Designing a minibinder against a Labrys okinawensis response regulator

The target is a two-component system response regulator from Labrys okinawensis, or possibly one domain of it: MTSTQPLFVIAVIDDDRDVLGSLRFLLEAEDFKVRTYLSGAACLSQMASFAPDCFVIDYKMDEMDGLQLAQLLRERGQHGPVVLITGYPDDMIEHKAHRAGIQHVVLKPHIAESLVANVRAAIANKGFPNDIR

The starting binder is a 91-residue miniprotein: MREIIEKLEKVLRKAKKFDPEFAEEIEEAIKEIRENANDLKKVGKIIAELFFEADYPEERSDEEDKEEWEEIRKELFELLELIEERMRKKQ

The site is a largely helical face of the target, with a nonpolar patch formed by Val19, Leu23, Phe25, Leu26 and Ile111 around Ser22. Its rim is charged, including Asp16, Asp18, Arg24, Glu28, Glu30, Lys108 and Glu113, and a loop running from Gly87 to Pro89 lies to one side. The binder covers this face with its third and fourth helices.

All the structures and effects described here are model predictions, and none has been measured. Substitutions are always in the binder, and each trial is compared with the reference, meaning the best design up to that point.

1. The modeled complex suggests that Ala48Asp/Leu80Asp greatly loosens binding relative to the starting design. In the reference, binder Ala48 rests against target Leu26, and binder Leu80 against target Ser22 and Phe25. The variant cannot be placed reliably, so its contacts are unknown. The likely trouble is that a carboxylate must give up its water to enter either spot and finds no positive partner there, although the two substitutions cannot be judged separately.

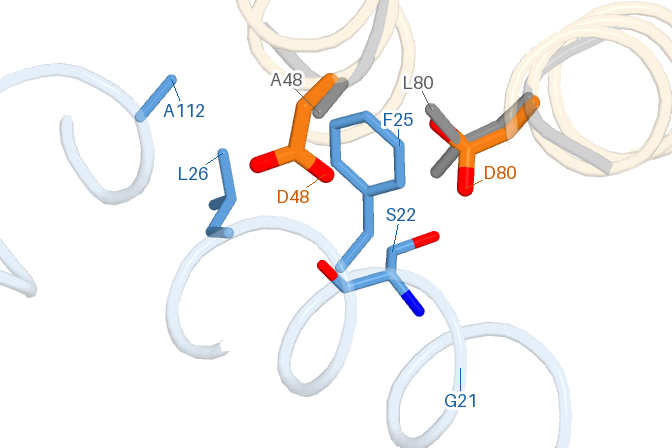
Ala48Asp and Leu80Asp are laid onto the earlier pose near target Ser22, Phe25 and Leu26, with old side chains gray, new ones orange and target residues blue. Throughout, dashed lines are the polar contacts of just the one model drawn; the text goes by what most predictions agree on, which may be fewer bonds.

2. Leu80Tyr/Ile83Tyr is predicted to render the binder much less potent. Both original side chains lie against target Phe25, and with the tyrosines there is no trustworthy pose. Aromatic rings might seem natural partners for a phenylalanine, but tyrosine is longer and less adaptable in shape than leucine or isoleucine. I suspect that the pair does not fit between the helices.

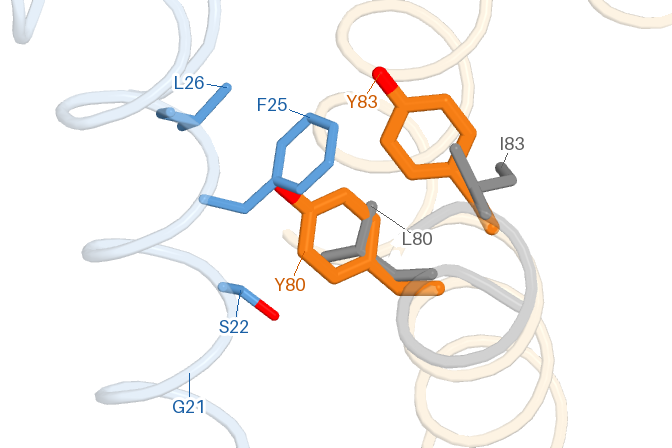
Leu80Tyr and Ile83Tyr are laid onto the earlier pose beside target Gly21, Ser22, Phe25 and Leu26.

3. With Leu40Phe/Glu84Lys in place, the binder is expected to bind less well. Position 40 only grazes target Phe25, whether it holds leucine or phenylalanine. Lys84 still packs on that ring, but the salt bridge from Glu84 to target Arg24 is gone. The charge reversal also removes an unfavorable approach to target Glu28, so my reading is that the bridge is worth more than that relief, though Phe40 may contribute to the loss.

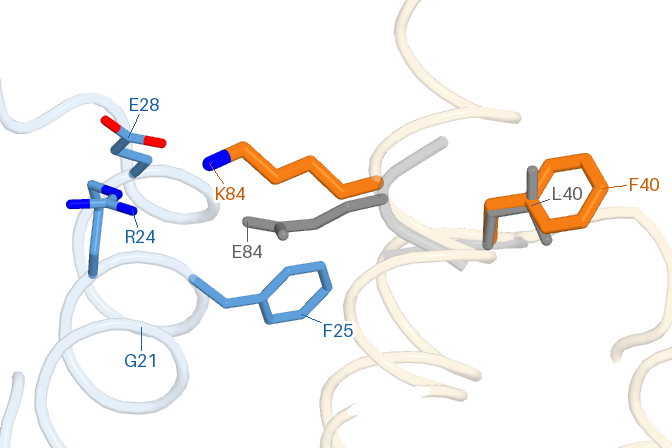
Glu84Lys and Leu40Phe are shown with target Gly21, Arg24, Phe25 and Glu28.

4. The Leu40Ile/Phe52Tyr/Phe77Trp variant is predicted to bind far more weakly than the reference. Binder Leu40 is peripheral, but Phe52 sits among target Ser22, Leu23, Leu26 and Ile111, and binder Phe77 lies over target Asp18 and Gly21. The model finds no dependable arrangement for the variant. A hydroxyl pushed into the mostly nonpolar pocket at 52 could be responsible, as could the bulk of an indole at 77.

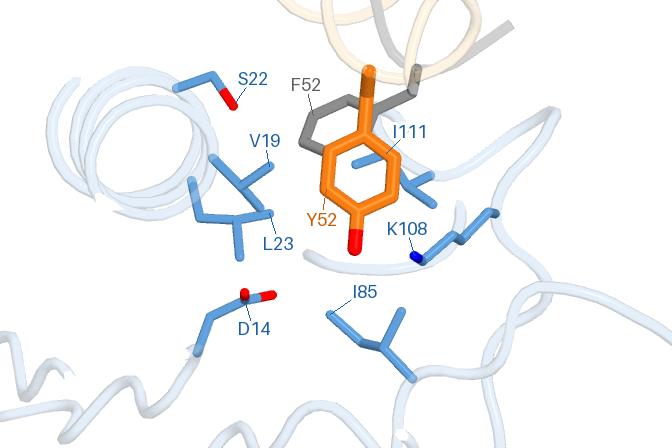
Phe52Tyr is shown among target residues including Val19, Ser22, Leu23 and Ile111.

5. Modeling suggests that Glu58Leu tightens binding. Binder Glu58 has a salt bridge to target Lys60, whereas the leucine makes no lasting contact with the target. Meanwhile its neighbor on the binder, Glu59, gains a salt bridge to target Lys108. The benefit therefore seems indirect: removing one acid may let this end of the helix settle where the next acid is better paired. This variant becomes the reference.

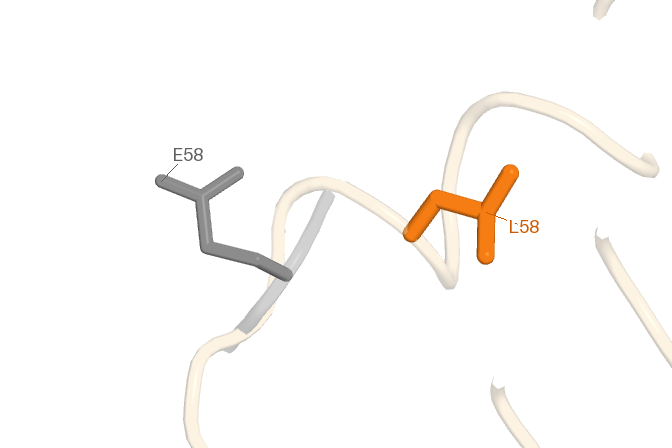
Glu58Leu is shown with the old binder laid onto the new pose and no target residue close enough to draw.

6. Lys45Met/Phe51Lys makes the binder far less potent in the prediction. In the current reference, binder Lys45 only brushes target Phe25, Leu26, Glu30 and Ala112, while binder Phe51 packs against target Asp18, Val19 and Ser22. The variant yields no convincing pose. Replacing a well-seated ring with a flexible, charged chain is the likelier cause, even with Asp18 nearby, but Met45 cannot be cleared.

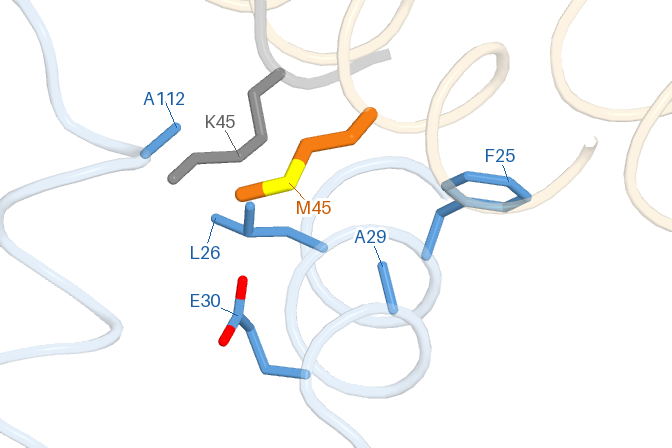
Lys45Met is shown near target Phe25, Leu26, Ala29, Glu30 and Ala112.

7. With Glu59Ile, the binder is expected to hold the target about as well as before. The glutamate's packing and salt bridge with target Lys108 disappear, and the isoleucine finds no steady partner. That bridge is evidently dispensable in the model, perhaps because binder Asp55 also pairs with Lys108. This cautions against crediting the previous gain to the bridge alone. The reference keeps Glu59.

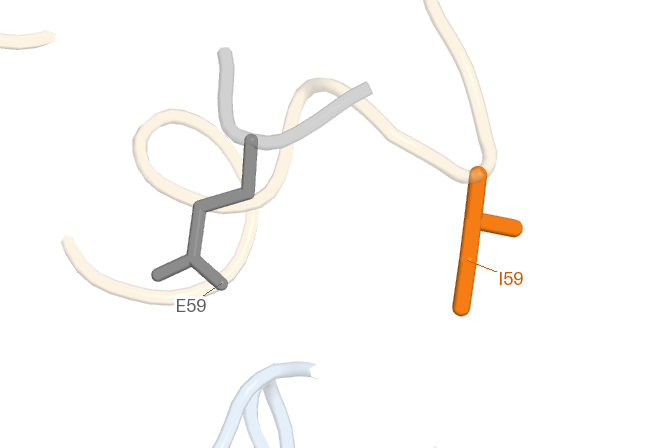
Glu59Ile is shown with the old binder laid onto the new pose and no target residue within drawing range.

8. The Ala48Ser/Phe51Tyr/Leu80Glu variant is predicted to show much weaker binding than the reference. The original side chains meet the target at Leu26, at Asp18, Val19 and Ser22, and at Ser22 and Phe25, respectively. No reliable complex emerges for the variant. Each substitution adds polarity to a packed surface, and a charge against Phe25 looks the most costly, though this trial cannot apportion the loss.

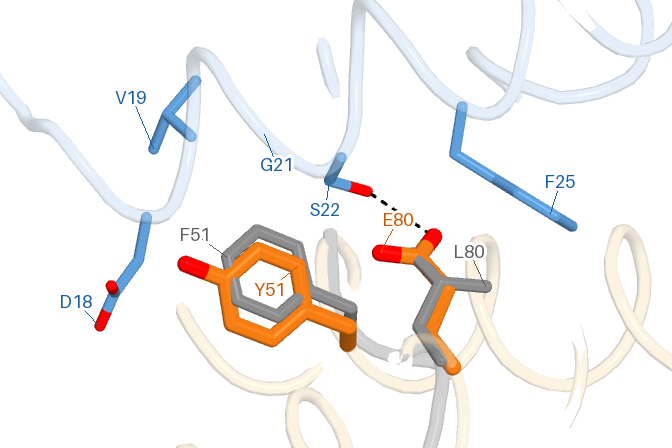
Phe51Tyr and Leu80Glu are shown with target Asp18, Val19, Gly21, Ser22 and Phe25.

9. The modeled complex indicates that Glu59Thr/Leu80Phe loosens binding considerably. Thr59 gives up the salt bridge and only skims target Gly87 and Lys108. Phe80 packs on target Ser22 and Phe25, just as leucine does, so the contacts alone do not explain so large a drop. Since isoleucine at 59 lost the same bridge harmlessly, suspicion falls on the shape of the ring at 80, where being hydrophobic may not be enough.

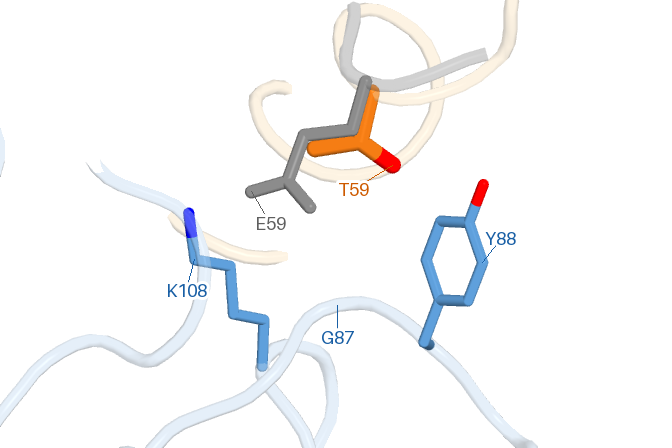
Glu59Thr is shown beside target Gly87, Tyr88 and Lys108.

10. Glu49Lys/Arg60Asn/Phe77Tyr is predicted to render the binder more potent. Lys49 keeps the packing on target Ala112 and removes an acid from the vicinity of target Glu113. Tyr77 covers target Asp18 and Gly21 as the phenylalanine did, and binder position 60 has no persistent target contact before or after. Relief of charge repulsion is the most visible explanation, but the substitutions are not separated. All three are carried forward in the new reference.

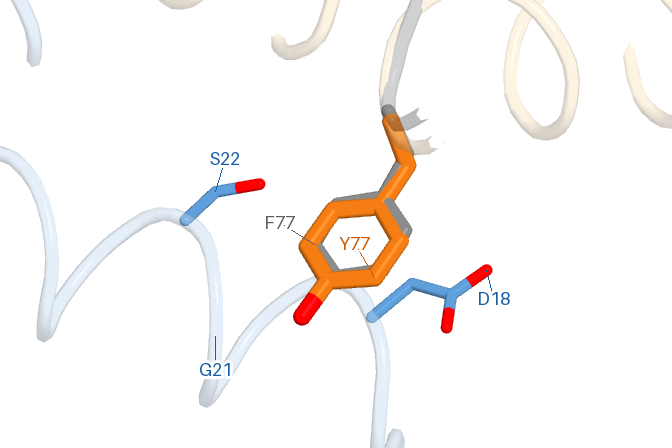
Phe77Tyr is shown against target Asp18, Gly21 and Ser22.

11. With Lys49Arg/Arg73Lys/Ile83Val, the model expects poorer binding. Arg49 still meets target Ala112 and Val83 still meets target Phe25, but Lys73 fails to keep the arginine's salt bridge to target Asp16. Elsewhere, binder Asp55 and Glu59 lose their bridges to target Lys108, and binder Tyr56 leaves target Gly87, while binder Lys45 gains packing on target Leu26. Conservative as these changes look, the reach and broad guanidinium of Arg73 may be what steadies this end of the interface.

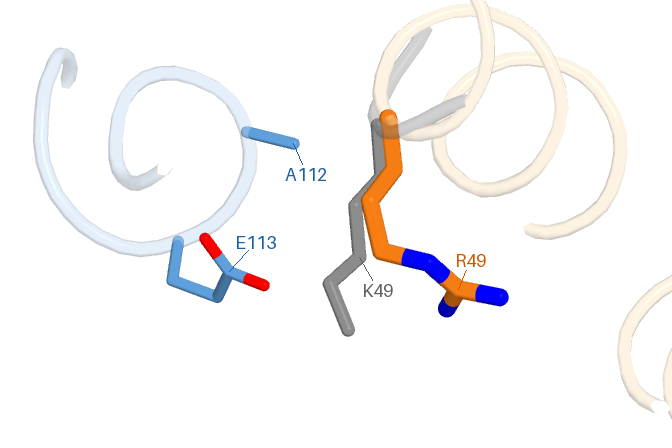
Lys49Arg is shown next to target Ala112 and Glu113.

12. The Asp55Glu/Pro57Asn variant is expected to bind more strongly than the reference. With one more methylene, Glu55 keeps the salt bridge to target Lys108 and also packs on Lys108 and Val19, at the price of approaching target Asp16. Position 57 makes no steady target contact with either residue, but removing proline may free the backbone. Consistent with that, binder Glu53 now packs on target Pro109, binder Tyr56 reaches target Pro89, and binder Asn60 hydrogen-bonds to the backbone of target Gly87. Either substitution could drive this closer fit, and both enter the reference.

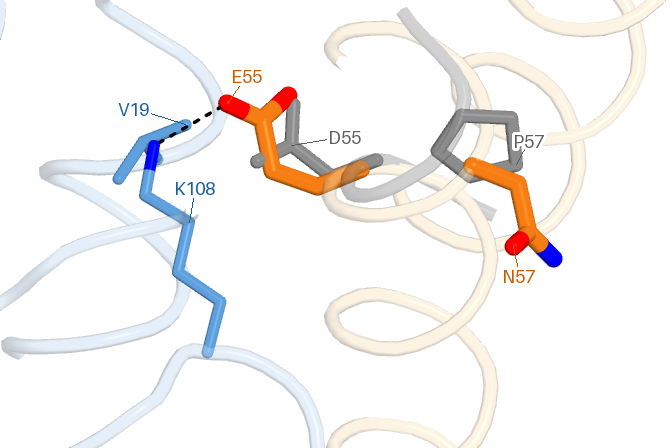
Asp55Glu and Pro57Asn are shown with target Val19 and Lys108.

13. The model suggests that Phe52Tyr/Glu84Gln loosens binding sharply. Tyr52 gains a hydrogen bond to target Ser22 and stays against Leu23 and Ile111, but loses the phenylalanine's packing on Val19 and Leu26. Gln84 remains on target Phe25 and trades the Arg24 salt bridge for a hydrogen bond to Glu28. Binder Lys49, Glu53 and Glu55 also come away from target Ala112, Pro109 and Val19, respectively. The new hydrogen bonds apparently do not repay these losses. Both positions were also changed in earlier unfavorable trials, so either could be responsible.

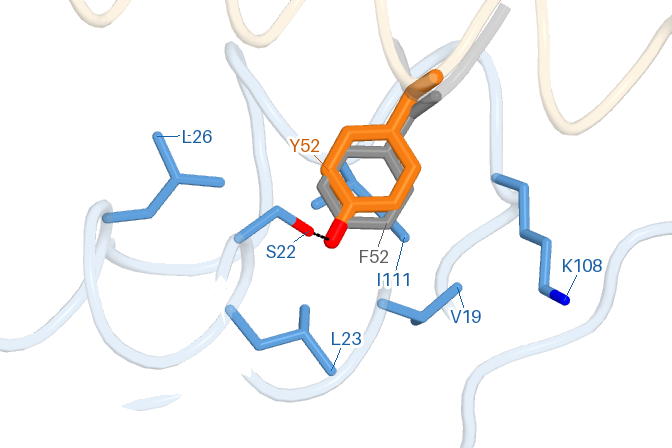
Phe52Tyr is shown with target Val19, Ser22, Leu23, Leu26, Lys108 and Ile111.

14. Lys74Arg leaves the binder neither more nor less potent in the prediction. Both side chains make only glancing contact with target Asp18, and the arginine forms no salt bridge. Binder Phe52 loses its packing on target Val19, and binder Glu53 its packing on target Pro109, without evident cost. Those particular contacts may be marginal. The reference retains Lys74.

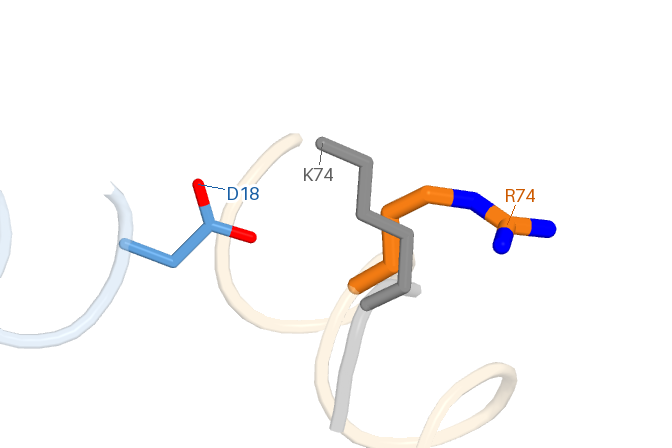
Lys74Arg is shown near target Asp18.

15. With Glu70Lys in place, the binder plausibly binds about the same, according to the model. Neither residue engages the target consistently. Even a full charge reversal seems to matter little without a partner in reach, and the substitution is not kept.

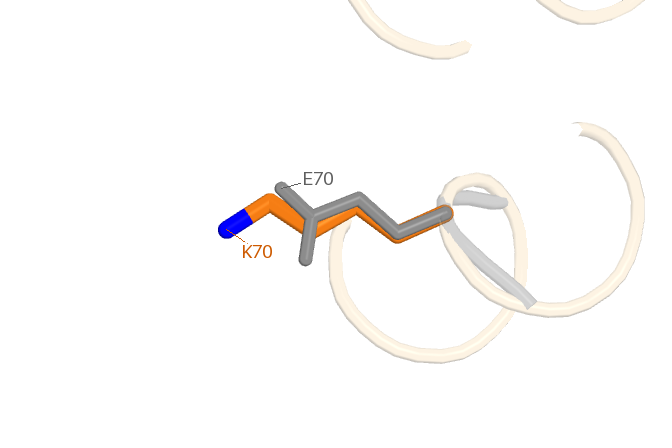
Glu70Lys is shown with no target residue near enough to be drawn.

16. The Gly44Asp/Glu55Asp/Leu80Lys variant is predicted to bind much more weakly than the reference. The binder shifts on the target. Asp55 leaves target Lys108 and hydrogen-bonds to Ser22 and the Val19 backbone, uncomfortably close to Asp18. Lys80 keeps target Phe25 but loses Ser22, and position 44 moves from grazing target Phe25 to grazing Ala29. Binder Lys41 and Ala48 lose their hold on target Ala29 and Leu26, while binder Lys45 picks up target Ala29 and Glu30, and binder Glu25 meets target His110. Since earlier references accommodated Asp55, the new charges at 44 and 80 are the likelier causes of the displacement.

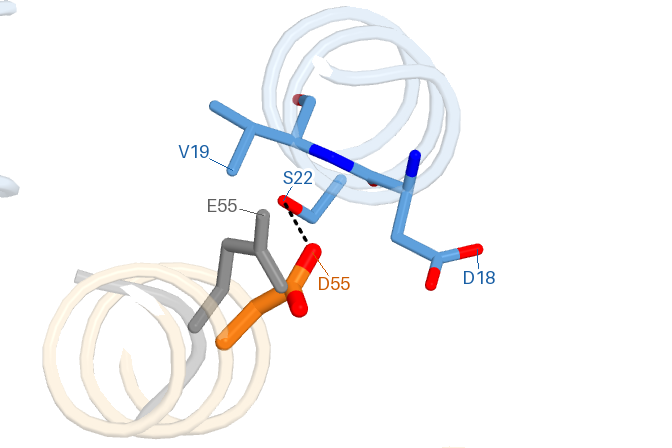
Glu55Asp is shown with target Asp18, Val19 and Ser22, with the old binder laid onto the new pose.

The best design overall is that of trial 12, carrying Glu49Lys/Asp55Glu/Pro57Asn/Glu58Leu/Arg60Asn/Phe77Tyr. Its interface is modeled with confidence, and it is predicted to bind far better than the starting design.

Its sequence is: MREIIEKLEKVLRKAKKFDPEFAEEIEEAIKEIRENANDLKKVGKIIAKLFFEAEYNLENSDEEDKEEWEEIRKELYELLELIEERMRKKQ

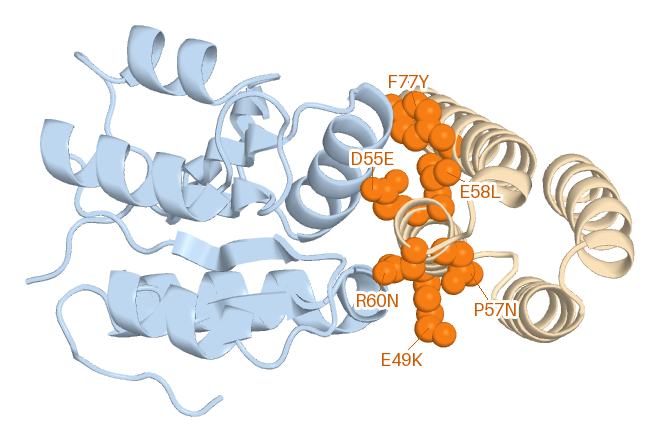
The whole final complex is shown with the target pale blue, the binder pale orange and side chains that differ from the start as orange spheres.

For this target, the predictions favor a compact nonpolar core: binder Ala48 against target Leu26, Phe51 over target Val19 and Ser22, and Phe52 in the pocket lined by target Leu23, Leu26 and Ile111. Binder Leu80, Ile83 and Met87 cover target Phe25, while Tyr77 lies over target Asp18 and Gly21. Every variant that adds charge, polarity or bulk at 48, 51, 52 or 80 is predicted to fare much worse, although each also carries other substitutions. At 80, acidic, basic and aromatic replacements all look best avoided.

Around the core, the predictions favor side chains matched to the target's charges: Arg73 for target Asp16, Glu84 for target Arg24, Glu55 for target Lys108, Lys45 for target Glu30, and lysine rather than an acid at 49, near target Glu113. The predicted gains come from variants that leave the central packing intact and adjust the rim, particularly binder residues 55 to 60, where leucine at 58 is the only improvement shown in isolation. Binder positions 59, 70 and 74 tolerate the single substitutions tried, and the modeled outcomes give no reason to trade core packing or the Arg24 and Asp16 pairings for extra hydrogen bonds.